Shaping a nanobody against a DUF2007 domain

The starting design was a 126-residue nanobody that sat against a mostly helical face of its target, a DUF2007 domain-containing protein from Gammaproteobacteria.

Target sequence: MKPVYHPQNTIEAHLIRGMLAQQGIECVIQGEYLQGGLGELPMAGTLAVLVSENTFDSAREIIASYEQSLLA

Starting nanobody: QVQLQESGGGLVQAGGSLRLSCAASERISGKVFDGWFRQGPGKEREFAAAIMGRNGNAYYADSVKGRFTISRDNDKNTVYLQMNSLKPDDTAVYYCAAMTRRPDEDSGTLKLDVYWGQGTQVTVSS

The two are predicted to dock like this:
Amino acid sequence: MKPVYHPQNTIEAHLIRGMLAQQGIECVIQGEYLQGGLGELPMAGTLAVLVSENTFDSAREIIASYEQSLLA
Amino acid sequence: QVQLQESGGGLVQAGGSLRLSCAASERISGKVFDGWFRQGPGKEREFAAAIMGRNGNAYYADSVKGRFTISRDNDKNTVYLQMNSLKPDDTAVYYCAAMTRRPDEDSGTLKLDVYWGQGTQVTVSS
């Protein structure tokens, strides 16, 4: 399993998981339960979306498209 | 400050339907998506559904896929969750959320902020 993206919050993490799942890519959200209660910001780099090595390049393509949409 | 307010919760028998609404107090600029999360008794808050701010694509947790539909009325600043074929396991407090993007003037990177509603109780009896 390799990290493909570091979400800023849990909501972004689940959005990324939904995007990947729509294309048949499974992932794991690491660090989700290490956050404090709702309303606390996570430490930078504490959340990660992990995918298998086999799907890493496909996942990166999807995530790059998402990252470009944030800039628009 | 933007306020999110859920409504439409209540008691319903298994197999029934409810429609939740999430009204924003004002238009939210820079919105990435709107979503619904839920927290069942003794459980952590979990993702249920989301809709993207620009293209309107919707995404669902496996546990609700095919039964729940998220939608949006931009003219009313309102997001809906249509919940059909309800099961006792759907019993939870449902929270709406919105995620926005803004530039961080100090770093030049994008910041993603999250707004939460207060929650609305949904109870599904067997």
């Amino acid at each position: 399993m390799k990290p493909v993206y570091h979400p800023q919050n849990t909501i972004e993490a689940h959005l990324i998981r939904g995007m990947l799942a729509q294309q048949g890519i499974e992932c794991v959200i690491q660090g989700e339960y290490l956050q404090g209660g709702l309303g606390e910001l996570p430490m930078a780099g504490t959340l990660a979306v992990l995918v298998s090595e086999n799907t890493f390049d496909s996942a990166r393509e999807i995530i790059a498209s998402y990252e470009q949409s944030l800039l628009a | 400050q933007v306020q999110l307010q859920e409504s439409g919760g209540g008691l319903v028998q298994a197999g029934g339907s409810l429609r939740l609404s999430c009204a924003a107090s004002e238009r939210i600029s820079g919105k990435v998506f709107d979503g619904w999360f839920r927290q069942g008794p003794g459980k952590e808050r979990e993702f249920a559904a989301a809709i993207m701010g620009r293209n309107g694509n919707a995404y669902y947790a496996d546990s609700v896929k095919g039964r729940f539909t998220i939608s949006r009325d931009n003219d009313k600043n309102t997001v809906y969750l249509q919940m059909n074929s309800l099961k006792p396991d759907d019993t939870a407090v449902y929270y709406c959320a919105a995620m926005t993007r803004r530039p961080d003037e100090d770093s030049g990177t994008l910041k993603l902020d999250v707004y939460w509603g207060q929650g609305t109780q949904v109870t599904v009896s067997s």

All the structures and outcomes here were model predictions, and none was checked by experiment. Residues are numbered sequentially along each chain, not by an antibody scheme.

The nanobody's F33, F37, V114 and W116 gathered around the target's I11. Along the same target helix, binder F47 met H14, while M52 and Y59 in CDR2 covered L15, G18, M19 and Q22. In CDR3, the backbones of L110 and L112 hydrogen-bonded to target Q8, and R101 bonded to the backbone of target L70 and A72. A script proposed the mutations, each time on the running best.

K111V left the score about where it was. Both lysine and valine only grazed target Q8, so this CDR3 side chain seemed to contribute little. The starting design remained the running best.

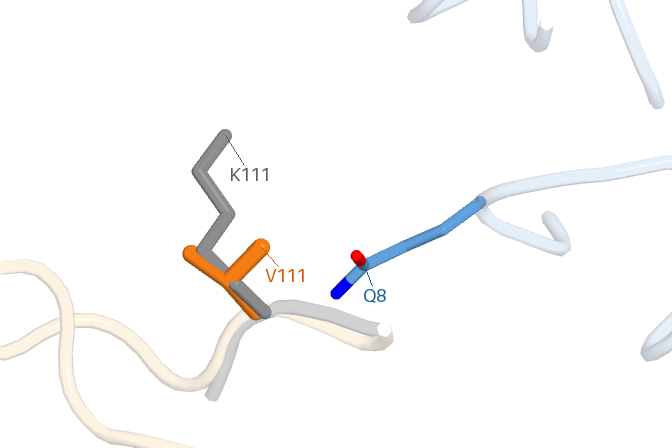
K111V beside target Q8, with the old side chain in gray, the new one in orange and the target in blue. The close-ups each come from a single predicted structure, whose polar contacts are dashed; the text follows the consensus of the predictions, so the two can differ.

With E105G, the design was about as likely to bind, by the model. Neither residue made steady contact from this part of CDR3, and the mutation was not kept.

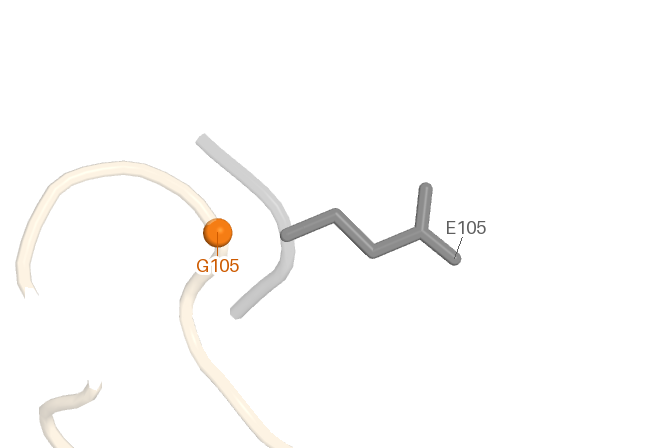
E105G, with no target residue close enough to draw.

F33M+M99Y+R101T+L110R was inferior by the score. The original residues had touched target I11, L15, E12, L70 and Q8, and the model could no longer place the nanobody with confidence. With so much of the interface altered together, no single mutation could be blamed.

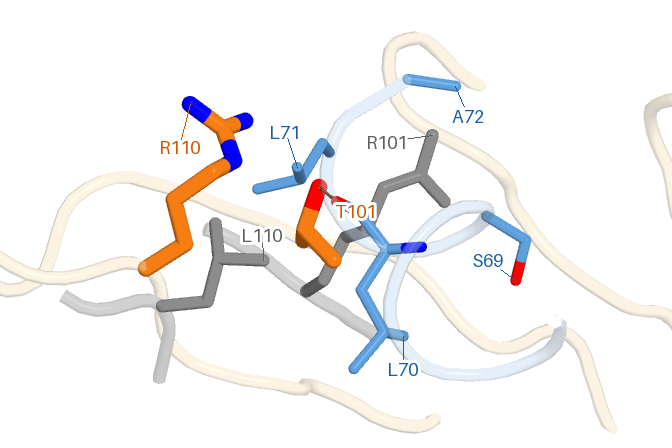
L110R and R101T with target S69, L70, L71 and A72.

M99V made the design more likely to bind, by the model. In CDR3, methionine had lain against target E12, whereas valine touched I11. Binder F33 picked up E12 and F37 reached target T10 and H14, although R101 stopped packing against target L70. A compact hydrophobic side chain may have let its aromatic neighbors settle closer to the helix. This became the running best.

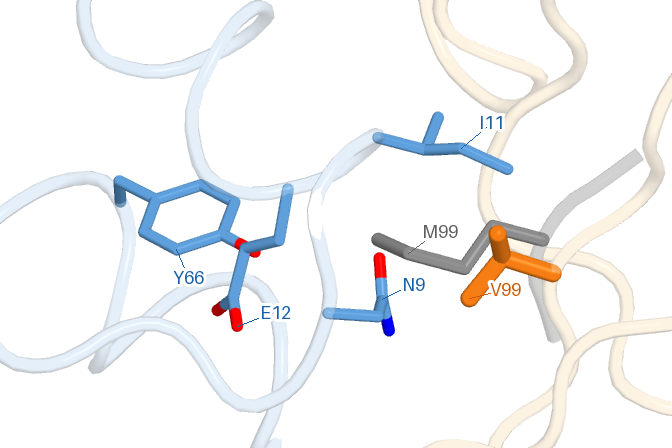
M99V with target N9, I11, E12 and Y66.

The design with I28L+N55D+Y59I+K111V was superior by the score. Positions 28 and 55 made no steady contact, and 111 still only brushed target Q8. Isoleucine at 59 held target G18, M19 and Q22 but gave up the tyrosine's contact with L15. Elsewhere, binder Y60 gained a backbone hydrogen bond to target Q22, R54 reached A72, and R101 regained L70. Y59I was a plausible contributor, but it was never isolated. All four mutations were carried forward.

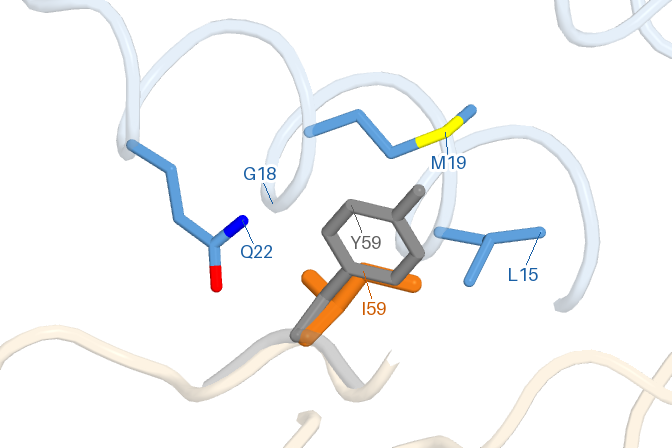
Y59I with target L15, G18, M19 and Q22, the old binder laid onto the new pose.

By the model, A50T+R54K+A58Y was less likely to bind. In CDR2, threonine at 50 pressed more closely on target L15, while lysine at 54 lost the arginine's contact with A72. A backbone hydrogen bond to target Q22 appeared at 58 as the one at Y60 disappeared. The new contacts evidently did not make up for what had changed, and the design was set aside.

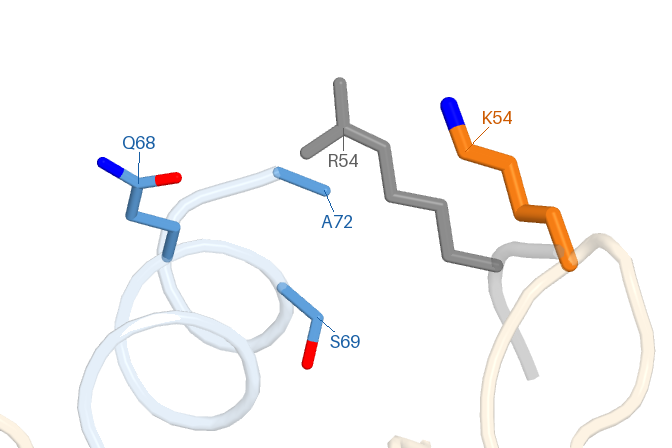
R54K with target Q68, S69 and A72.

F33L scored as inferior to the running best. Leucine at this CDR1 position still touched target I11 and L15, but binder V114 slipped from I11 to N9 and Y60 lost its bond to Q22. A smaller, nonaromatic side chain may have supported the surrounding packing less well.

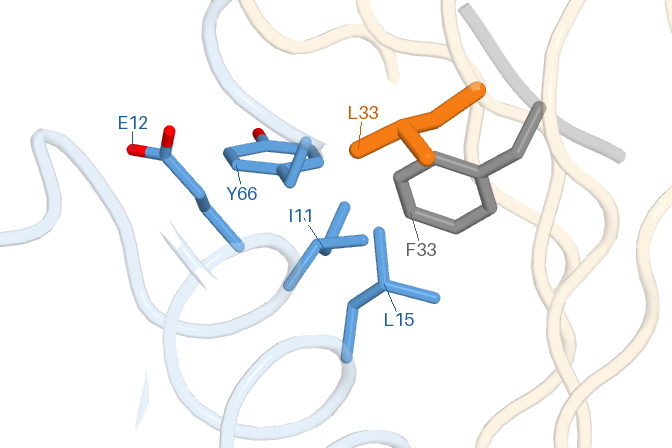
F33L with target I11, E12, L15 and Y66.

F33Y was also inferior by the score. The ring kept target I11 and L15 and added E12, but the bond from binder Y60 to Q22 was lost again. The extra hydroxyl may have fitted poorly in this largely hydrophobic spot. Taken with leucine, it suggested that both ring shape and nonpolar character mattered, and phenylalanine stayed.

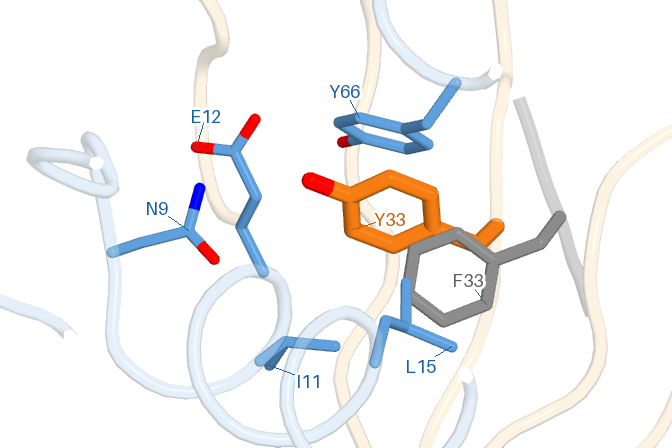
F33Y with target N9, I11, E12, L15 and Y66.

S29R made no appreciable difference to the score. Serine had no lasting contact from this part of CDR1, and the longer, charged arginine found none either. The running best was unchanged.

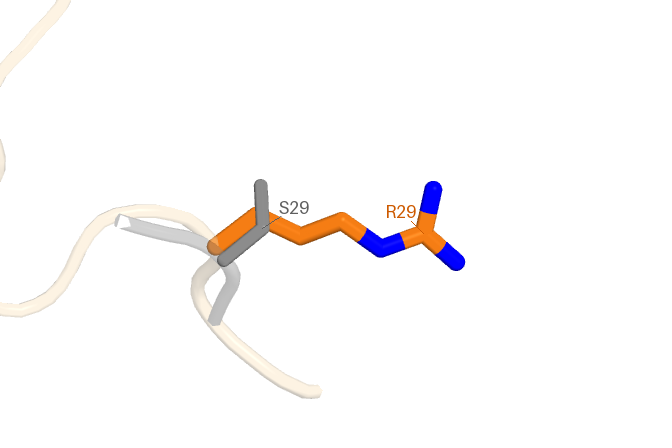
S29R, with no target residue near enough to be shown.

For P103R, predicted binding was much the same. This CDR3 position stayed clear of the target whether it held a rigid proline or a flexible arginine, and the proline was retained.

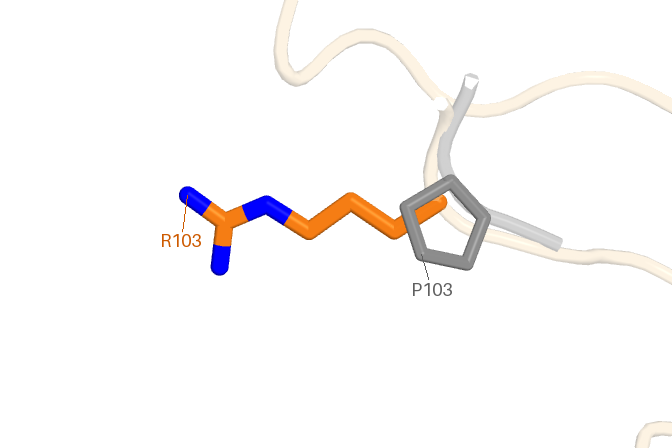
P103R, with no target residue within drawing range.

A58G+R101E+V111E+V114F was far less likely to bind, by the model. Positions 58 and 111 had been marginal, but R101 had bonded to the backbone of target L70, and V114 had rested on I11. No reliable placement was found afterward. Glutamate cannot donate hydrogen bonds as arginine does, and phenylalanine may have crowded I11, though these effects were not separated.

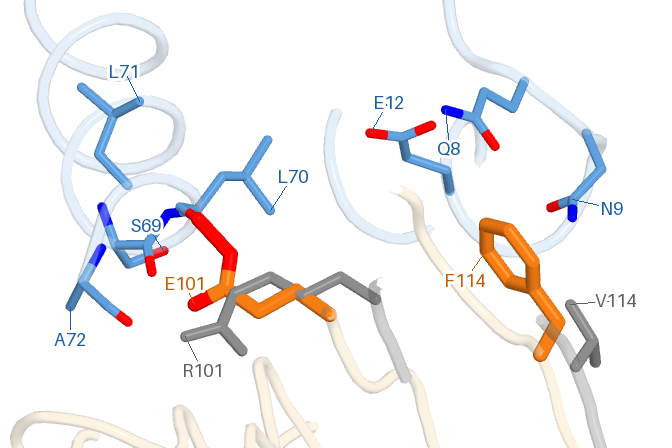
V114F and R101E with target Q8, N9, E12, S69, L70, L71 and A72.

L112D, on its own, was far inferior by the score. Leucine had packed against target Q8 and E12. Aspartate kept the backbone hydrogen bond to Q8 but put a negative charge next to E12. Binder R101 formed a salt bridge with E12 and left target L70, which L110 also lost. Charge repulsion and the loss of hydrophobic packing probably outweighed the new salt bridge.

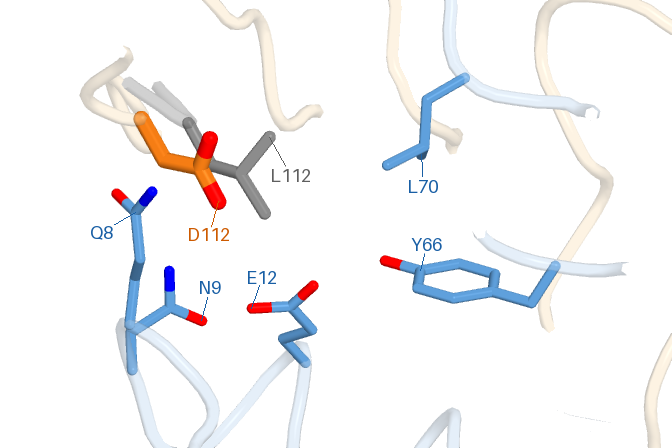
L112D with target Q8, N9, E12, Y66 and L70.

The model rated F33V+V99Y+L112Y much less likely to bind. Valine at 33 lost target L15, tyrosine at 99 spread over N9, I11 and E12, and tyrosine at 112 lost both E12 and the backbone bond to Q8. The nanobody shifted, giving up contacts with target Y66, L70 and A72. The two added rings may have been too bulky for the original fit.

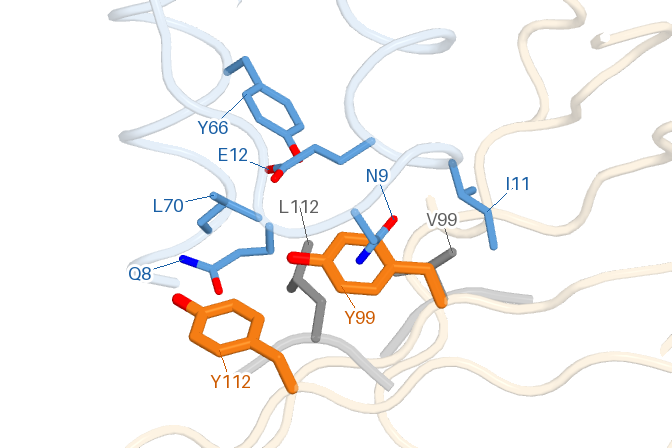
L112Y and V99Y with target Q8, N9, I11, E12, Y66 and L70.

I59F+L112W+V114I came out far inferior by the score. Phenylalanine at 59 gained target L15 but lost G18 and Q22, and isoleucine at 114 added N9. Tryptophan at 112 kept its grip on target Q8 and E12 and reached L70, while binder L110 lost both L70 and its bond to Q8. The large ring may have displaced that neighbor, but it was not tested alone.

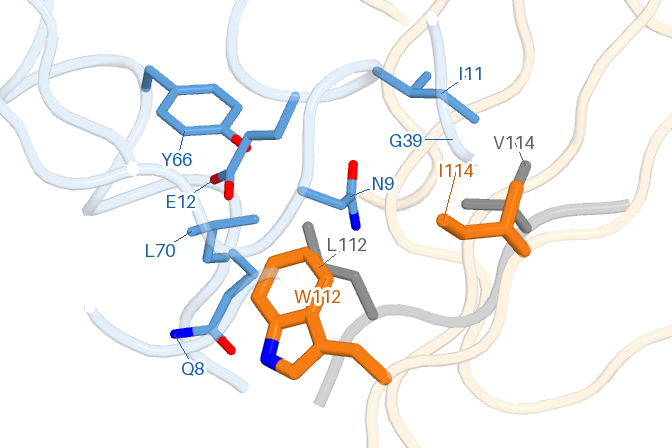
L112W and V114I with target Q8, N9, I11, E12, G39, Y66 and L70.

With F33S+A50W+A58Q, binding was far less likely, by the model. Serine at 33 no longer touched target I11 or L15, and tryptophan at 50 took over both contacts. Glutamine at 58 found no steady partner, and binder I59, L110 and L112 each lost some packing. Covering the same patch from another position apparently did not restore the fit.

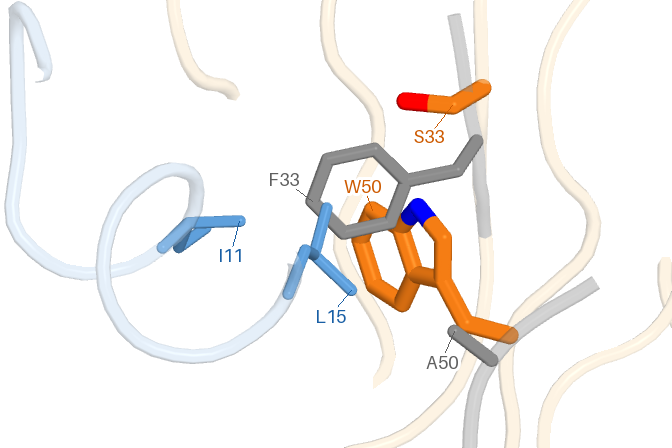
A50W and F33S with target I11 and L15.

The score placed L112P far below the running best. Leucine had offered a backbone hydrogen bond to target Q8 and packing against Q8 and E12; with proline, the model found no dependable arrangement. Proline lacks a backbone NH and restricts the loop's shape, and either could have undone this anchor.

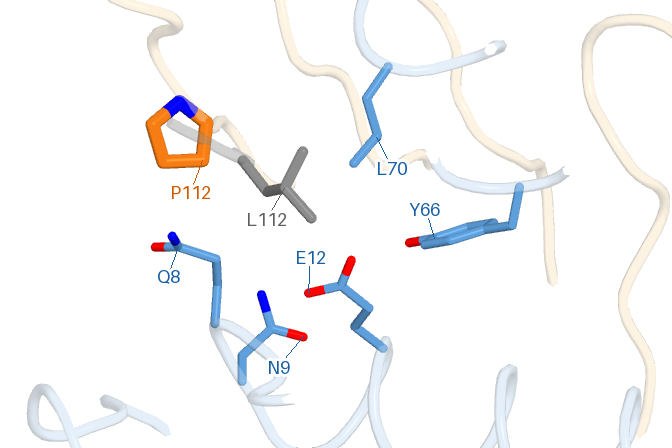
L112P with target Q8, N9, E12, Y66 and L70.

K31L+R54G+A58T was superior by the score. Position 31 made no steady contact before or after, glycine at 54 gave up target A72, and threonine at 58 only skimmed Q22, as alanine had. These contacts did not explain the gain. All three mutations entered the running best.

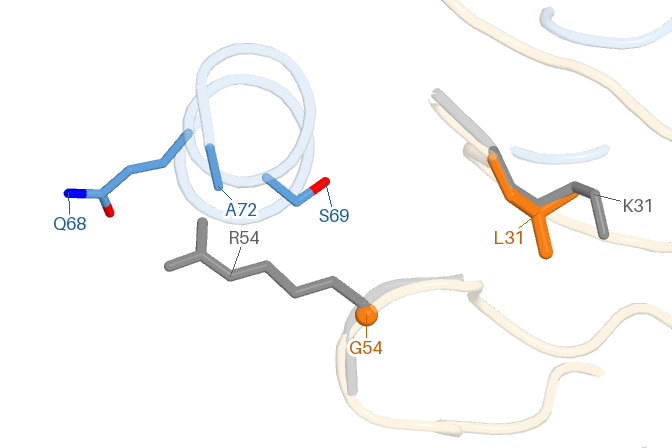
R54G and K31L with target Q68, S69 and A72.

That design was the best overall, carrying I28L+K31L+R54G+N55D+A58T+Y59I+M99V+K111V. It was far superior to the start by the score, and its predicted interface was of moderate confidence.

Final nanobody: QVQLQESGGGLVQAGGSLRLSCAASERLSGLVFDGWFRQGPGKEREFAAAIMGGDGNTIYADSVKGRFTISRDNDKNTVYLQMNSLKPDDTAVYYCAAVTRRPDEDSGTLVLDVYWGQGTQVTVSS

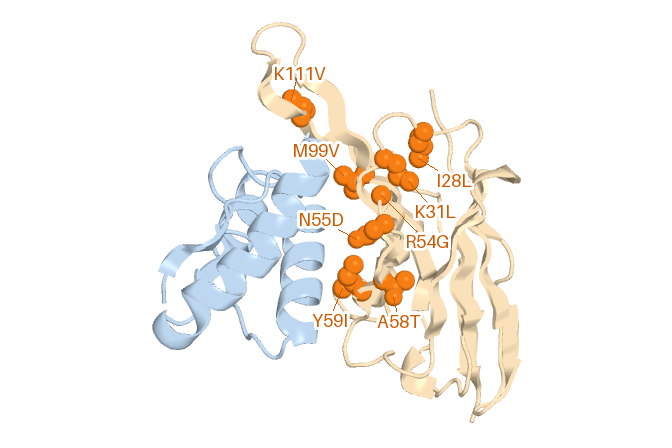
The final complex, with the target in pale blue, the binder in pale orange and side chains that differ from the start as orange spheres.

The predictions favored a close hydrophobic fit around target I11 and L15, supplied by binder F33, F37, V114 and W116, with M52 and I59 continuing along the helix toward M19 and Q22. Phenylalanine was preferred at 33, where even leucine and tyrosine fell short. At 99, compact valine beat methionine, and tyrosine appeared only in inferior designs. Binder V32 and M52 also covered target Y66.

The favored designs kept backbone hydrogen bonds from binder L110 and L112 to target Q8, and the best added one from Y60 to Q22. They kept leucine at 112, with arginine at 101 and leucine at 110 holding target L70, although those last two were changed only in combinations. Single mutations at 29, 103, 105 and 111 mattered little. The predictions argued most clearly against proline at 112 or a negative charge there beside target E12, and, less directly, against crowding the interface with larger aromatic side chains.